Interviewer: The target is an Rsd/AlgQ family anti-sigma factor from a Moraxellaceae bacterium.

Target sequence: MLSPSNGPEDHHNRVDALVRRWLEERQSLIVLMMALGDDSRRKADPVPLPERVQAFCEVLMDYVSAGYFEVYDELLAEGEAHGRRVQAEGQALLQRLQPTLDAIIRFNDLYEDPENEDVLTTLPHELSGLGLVLEGRFEIEDRMIALLHAPVQTASA

Starting minibinder sequence: SRDELEELLSGLDPKIREYLIRLAEKYDLSEDLIRRIVRFFSSLFESLPERGADDEEEEERVEDIADKIIEYYIERMKKREEEEEEEEEEEE

Folding the sequences together gives this model.
């Protein structure tokens, strides 16, 4: 007969729900980014480009801020149960995200509320650069999840 | 407590401490959120010394980055609640 698992698994399940919600935002971000980058979709979309870029920037900043203020802290706290080596590796992964943050904020500053149409002419180039930055961040974040959000293990005596 | 908050912030650069106090008062931030914000700031500052010693421009850049991320997070919570209420009214 299988024993129900409560204590540590309840914490794990709360973090799992948080991560799942956050990754749904990531999926929305990726969909919007791909739609903005597709020349045929950009021209044919009935929603004006400035509005679509604003929507993208909003989802971008929501995803990034939720990462810093909800997800990373919870993952690192959960990782403490896995030992100091795992915790230190998680901290190192978080540090690798830092160089990319400035690029995200610069993109947001350019396009959240563009001053004129000339700003939008740079969008294909800047979006391509942002895509590389985000791809690198997603890889690191996935590694953090795999490392820190491991299934709860019972120790046998 | 407010005393724990002031001690937590006392190790920060005075400009950053003053900024965070103003932010916490403006938005009535919880102590838990402020601790997360302090850790976020500490993380950002680890990269500053490698760029240059007296780079006042870089410090201002870090403050700007932090301000935008923090305000977006706070506004995210507020907008989410407001949008859910407005969508219900508009869907008559």
């Amino acid at each position: 007969m299988l024993s129900p698992s409560n204590g540590p698994e309840d914490h794990h399940n709360r973090v799992d729900a948080l991560v799942r919600r956050w990754l749904e935002e990531r999926q929305s971000l990726i969909v919007l980014m791909m739609a903005l980058g597709d020349d045929s979709r950009r021209k044919a979309d009935p929603v004006p480009l400035p509005e679509r870029v604003q929507a993208f920037c909003e989802v971008l900043m929501d995803y990034v801020s939720a990462g810093y203020f909800e997800v990373y802290d919870e993952l690192l706290a959960e990782g403490e149960a896995h030992g100091r080596r795992v915790q230190a590796e998680g901290q190192a992964l978080l540090q690798r995200l830092q160089p990319t943050l400035d690029a995200i904020i610069r993109f947001n500053d350019l396009y959240e509320d563009p001053e004129n149409e000339d700003v939008l002419t740079t969008l294909p180039h800047e979006l391509s650069g942002l895509g590389l930055v985000l791809e690198g961040r997603f890889e690191i974040e996935d590694r953090m999840i795999a490392l820190l959000h491991a299934p709860v293990q019972t120790a046998s005596a | 407590s407010r005393d724990e908050l002031e001690e937590l912030l006392s190790g920060l650069d005075p400009k950053i401490r003053e900024y965070l106090i103003r932010l916490a008062e403006k938005y009535d931030l919880s102590e838990d959120l402020i601790r997360r914000i302090v850790r976020f700031f500490s993380s950002l500052f680890e990269s500053l010394p490698e760029r240059g010693a007296d780079d006042e421009e870089e410090e201002e850049r870090v403050e700007d980055i932090a301000d935008k991320i923090i305000e977006y997070y706070i506004e995210r919570m507020k907008k989410r609640e407001e949008e859910e209420e407005e969508e219900e009214e508009e869907e008559e």

None of these binders has been made or tested, so all structures and binding effects are predictions.

What does swapping the binder's D64 for tyrosine, D64Y, do?

Designer: It is expected to enhance affinity. D64, on binder helix 4, puts a negative charge beside the target's D109. Tyrosine instead hydrogen-bonds to that aspartate and rests against it and target I105, while binder K68 gains a salt bridge to target E112. Trading repulsion for packing probably explains the gain. This design becomes the template for further swaps.

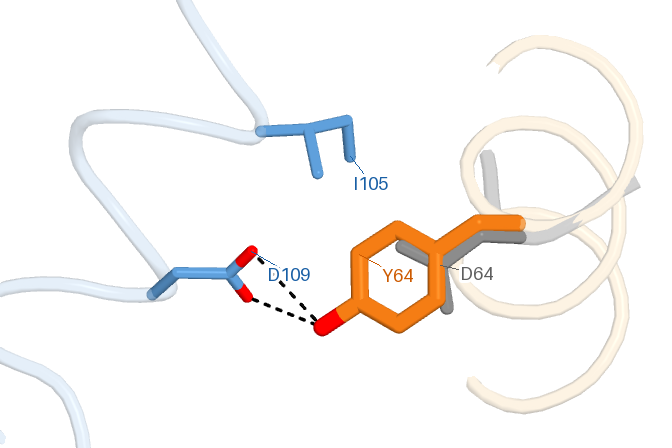
D64Y beside target I105 and D109, with the old side chain gray, the new one orange and target residues blue. In every panel, a dashed line is a polar contact in that particular model; the text goes by what most predictions agree on, which may be fewer bonds.

Interviewer: What about I37V, F40M and R61Q together?

Designer: Predicted affinity is lower, so the template stays. On binder helix 3, V37 still meets target F69, but M40 loses the phenylalanine's contact with target L101. On helix 4, Q61 offers target D102 a hydrogen bond in place of a salt bridge. Either loss could contribute.

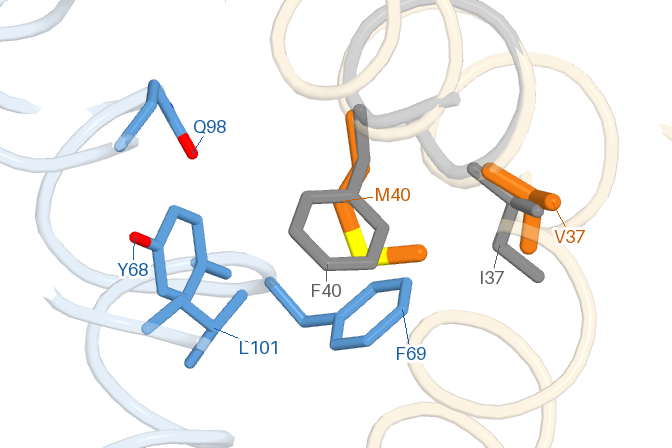
F40M and I37V near target Y68, F69 and L101.

Interviewer: And I37V with F40L and Y64D?

Designer: These are expected to reduce affinity sharply. Like methionine, leucine at binder position 40 misses target L101. D64 also brings back the like charge beside target D109, and binder K68 loses its bridge to target E112. Poorer packing and renewed repulsion probably add up.

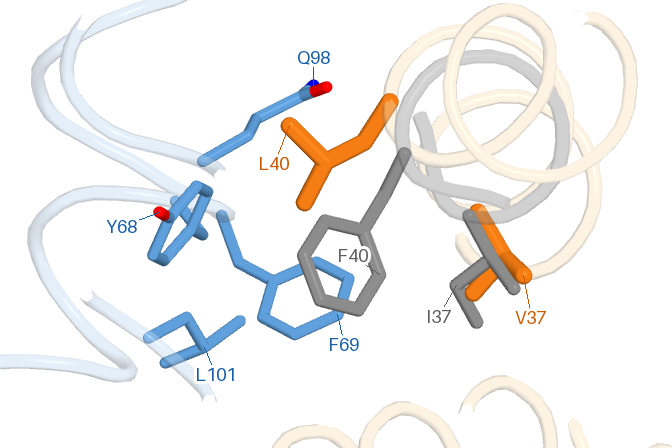
F40L and I37V near target Y68, F69 and L101.

Interviewer: How does Y64F compare with the template?

Designer: Predicted affinity is about the same, and Y64 stays. Phenylalanine still lies against target D109, without the hydrogen bond or the contact with target I105, and several other contacts shift. This suggests that replacing the acid with an uncharged ring matters more than the hydroxyl does.

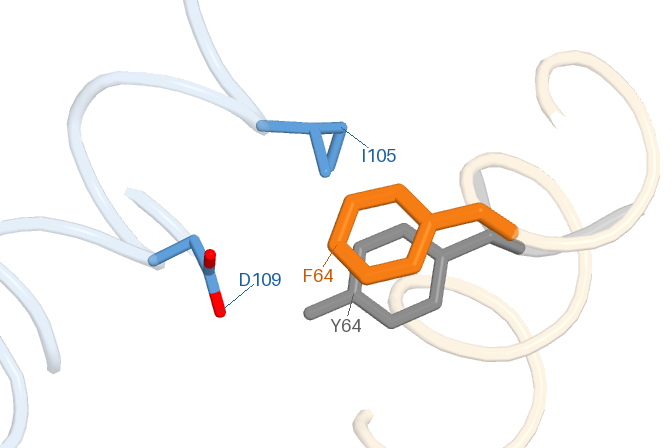
Y64F beside target I105 and D109.

Interviewer: What happens with R36H, Y73D and R80N?

Designer: They are predicted to destabilize the complex severely, leaving no reliable binding arrangement. In the template, binder R36 engages target F69 and E74, while binder Y73 covers target S65, A66, F69 and E70, and binder R80 pairs with that same glutamate. Adding an acid near it while removing a positive partner is plausibly costly, though no single swap can be blamed.

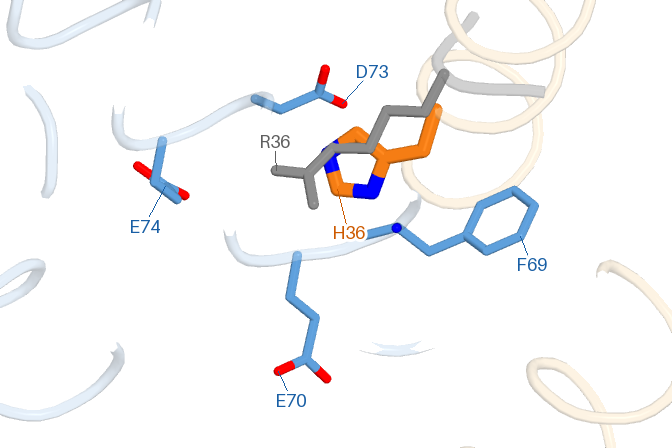
R36H near target F69, E70, D73 and E74.

Interviewer: What about E46D on helix 3?

Designer: Expected affinity hardly moves, so the template stands. Binder E46 only grazes target Q95, and the shorter aspartate has no lasting target contact.

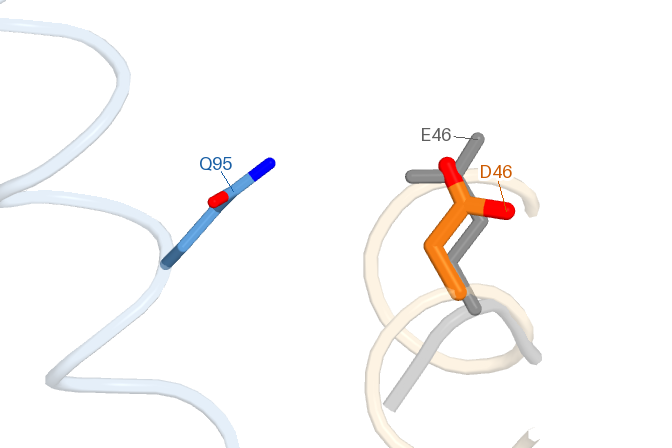
E46D near target Q95.

Interviewer: How do F40L, I69D and Y73K fare?

Designer: Predicted affinity is far lower, and the binder's placement becomes uncertain. The template's F40, I69 and Y73 all press against target F69, with I69 also reaching target L101 and I105. An aspartate there would have to shed water to sit among nonpolar groups, a likely penalty on top of losing two aromatic rings.

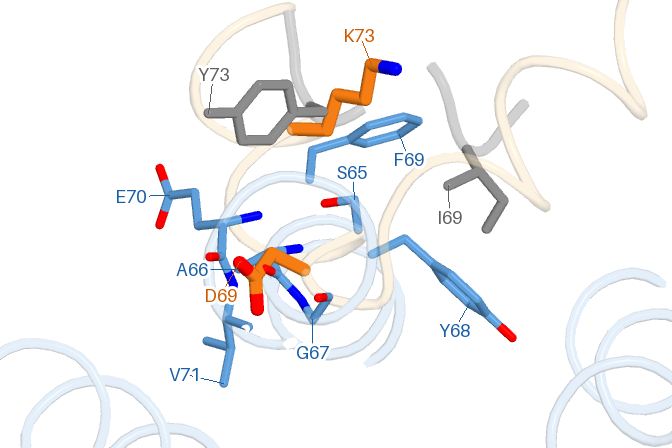
I69D and Y73K laid onto the template's pose, near target S65, Y68, F69 and E70.

Interviewer: And the design with I37V, R39L and Y72H?

Designer: It is predicted to stabilize the complex and becomes the template. On helix 4, H72 keeps the contact with target M61 and exchanges a hydrogen bond to target E112 for bonds to the side chain and backbone of target D62. Binder V37 still meets target F69, though binder I69 no longer does, and L39 merely brushes target D73, where arginine forms a salt bridge. The compact, polar histidine may suit its site, but its effect is not isolated.

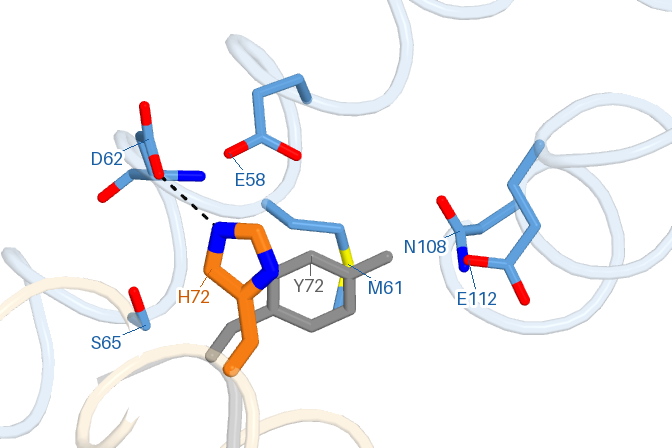
Y72H near target M61, D62 and E112.

Interviewer: What do I69V, I70P and R76E do?

Designer: They are expected to reduce affinity greatly, and the new contacts cannot be assigned with confidence. Proline replaces the binder isoleucine lying against target F69 and, lacking a backbone amide hydrogen, may distort helix 4. R76E reverses a charge near the target's acidic E25 and D62, while I69V trims a side chain facing target L101 and I105. Their separate costs are unknown.

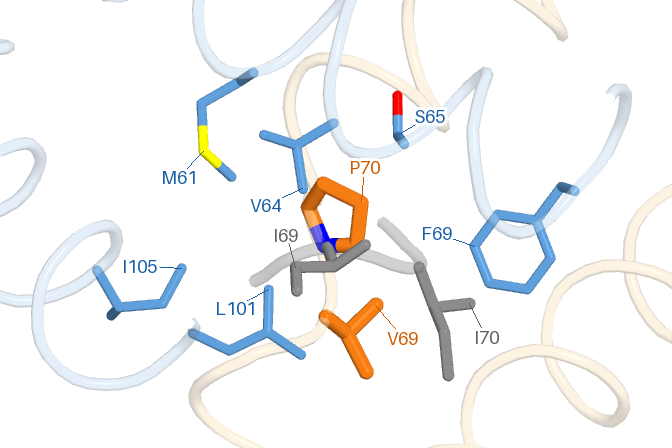
I69V and I70P laid onto the template's pose, near target S65, F69, L101 and I105.

Interviewer: What about V62S on helix 4?

Designer: Predicted affinity is lower. Neither side chain consistently touches the target, yet binder F40 loses target L101, and binder S43 loses a hydrogen bond to target Q95. The effect looks indirect, perhaps because valine supports the binder's own helix packing.

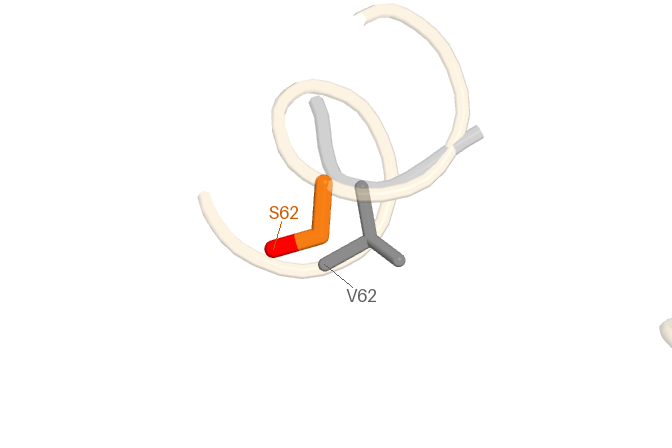
V62S, with no target residue close enough to draw.

Interviewer: And Y73S alone?

Designer: That swap is predicted to destabilize the complex strongly. Binder Y73 spreads over target S65, F69 and E70 and hydrogen-bonds to the glutamate, whereas serine scarcely reaches the first two. A hydroxyl on a short side chain apparently cannot replace the ring's surface and reach.

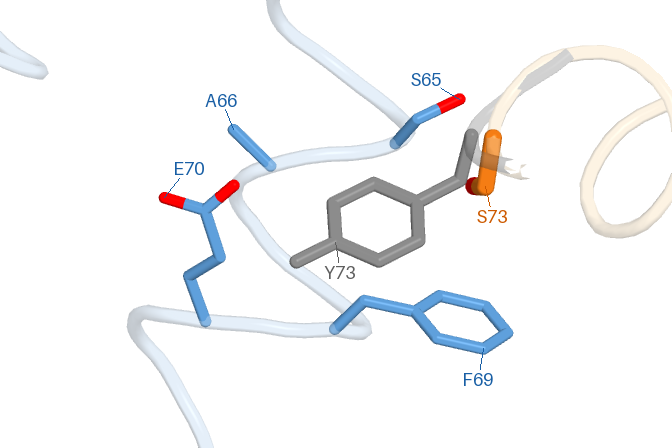
Y73S near target S65, A66, F69 and E70.

Interviewer: What comes of F40Y, S47Q and I69P?

Designer: Predicted affinity is much lower, which the contacts do not readily explain. Binder Y40 keeps the phenylalanine's partners, Q47 engages target Q95 and Q98, and P69 trades target S65 and L101 for M61 and F69. Strain from a proline within helix 4 is a plausible cause.

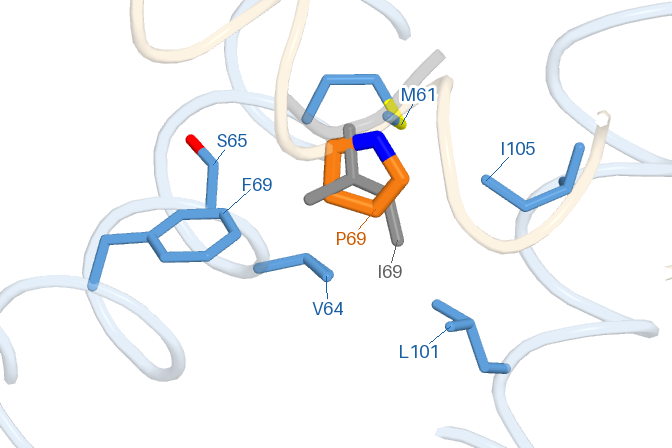
I69P near target M61, S65, F69, L101 and I105.

Interviewer: How about L9I, R36K and I69V?

Designer: Predicted affinity is higher, and all three enter the template. On helix 3, K36 keeps the hydrogen bond to the backbone of target F69 and adds contact with target D73. Binder V69 gives up target I105 but picks up target F69, while I9, on helix 1, has no regular target partner. Binder L39 now settles against target D73 and L94, and the backbone of binder F40 bonds to target Q98. Helix 3 seems to fit more closely, though the credit belongs to the combination.

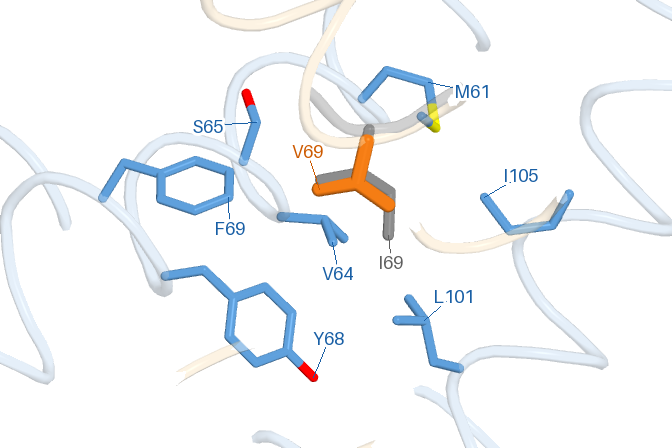
I69V near target S65, F69, L101 and I105.

Interviewer: What does the charge reversal E60K do?

Designer: It leaves predicted affinity essentially level and is not kept. Neither residue at this helix 4 position holds a target contact, although binder L39 slips off target D73.

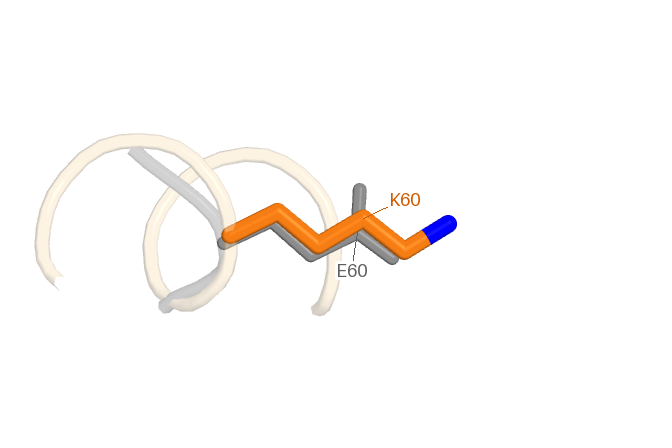
E60K, with no target residue near enough to show.

Interviewer: And E84R?

Designer: No real change in affinity is expected, so the template stays. This position lies far along helix 4, where neither charge finds a steady partner on the target.

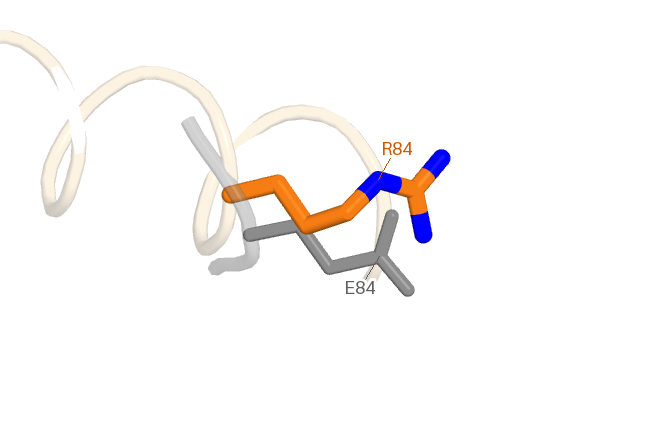
E84R, with no target residue within drawing range.

Interviewer: What about K36Q, R61Y and Y73H?

Designer: Together they are expected to reduce affinity. Binder H73 keeps target F69 but loses target S65 and E70, in line with the cost of shrinking this residue to serine. Binder Q36 loses target D73, and Y61 exchanges the salt bridge to target D102 for packing and a hydrogen bond to target R106. Binder L39 also loses contacts, so the cost may be shared.

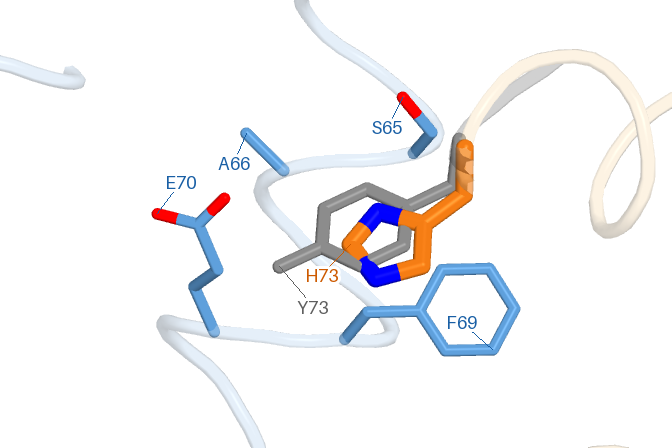
Y73H near target S65, A66, F69 and E70.

Interviewer: How does the design with E60K, R76K and E89P compare?

Designer: The complex is predicted to be about as stable, and the template stands. Binder K76 still leans on target D62 without the salt bridge, and binder K79 loses its bridge to target E58, suggesting that these pairs add little. Binder P89 sits near the chain's end with no steady target contact, where a proline probably disturbs little.

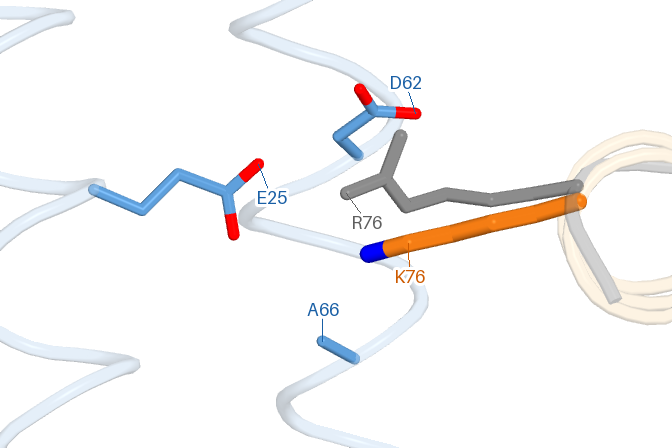
R76K near target E25, D62 and A66.

Interviewer: And L44Q, R61K and I65A?

Designer: Predicted affinity is roughly unchanged, so these are not adopted. Binder K61 only skims target D102, and A65 loses that residue while retaining target L101 and I105. On helix 3, Q44 adds a hydrogen bond to target Q98. The losses may be minor or may be offset by that bond.

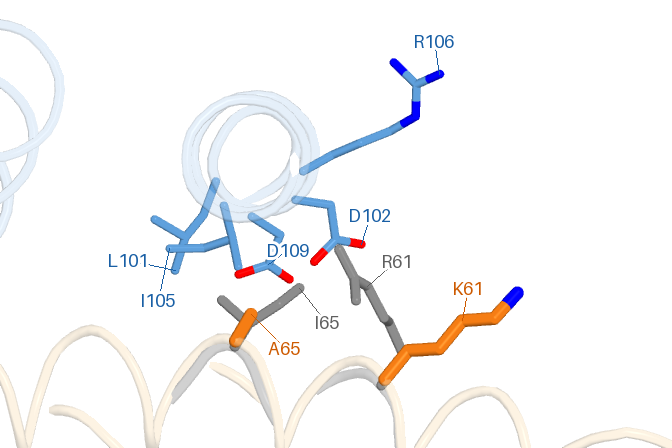
I65A and R61K near target L101, D102, I105 and R106.

Interviewer: Which design comes out best overall?

Designer: The one carrying L9I, R36K, I37V, R39L, D64Y, I69V and Y72H. Its predicted affinity is far higher than the starting design's, and its interface is modelled with confidence.

Final sequence: SRDELEELISGLDPKIREYLIRLAEKYDLSEDLIRKVVLFFSSLFESLPERGADDEEEEERVEYIADKVIEHYIERMKKREEEEEEEEEEEE

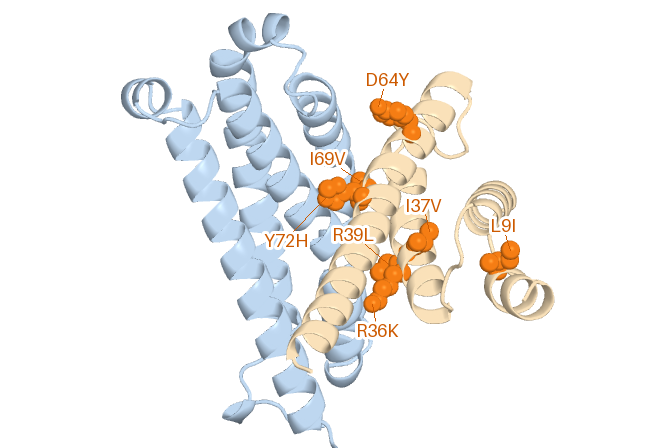
The final complex, with the target pale blue, the binder pale orange and side chains that differ from the start as orange spheres.

Interviewer: What does this target want from a binder?

Designer: The predictions favor a nonpolar center on binder helices 3 and 4, with F40, I65, V69 and I70 covering target Y68, F69, L101 and I105. Single swaps support a large residue such as tyrosine at binder position 73, an uncharged aromatic at 64 facing target D109, and valine over serine at 62. Around that center, binder K36 and L39 near target D73, and binder H72 against target D62, are favored, though only as parts of combinations. Binder positions 46, 60 and 84 appear tolerant.

The predictions disfavor an acid beside target D109 and a small residue at binder position 73. With less certainty, because those swaps come in groups, they also argue against leucine or methionine at binder position 40, charged residues at 69 or 73, and proline in the stretch of helix 4 that meets the target.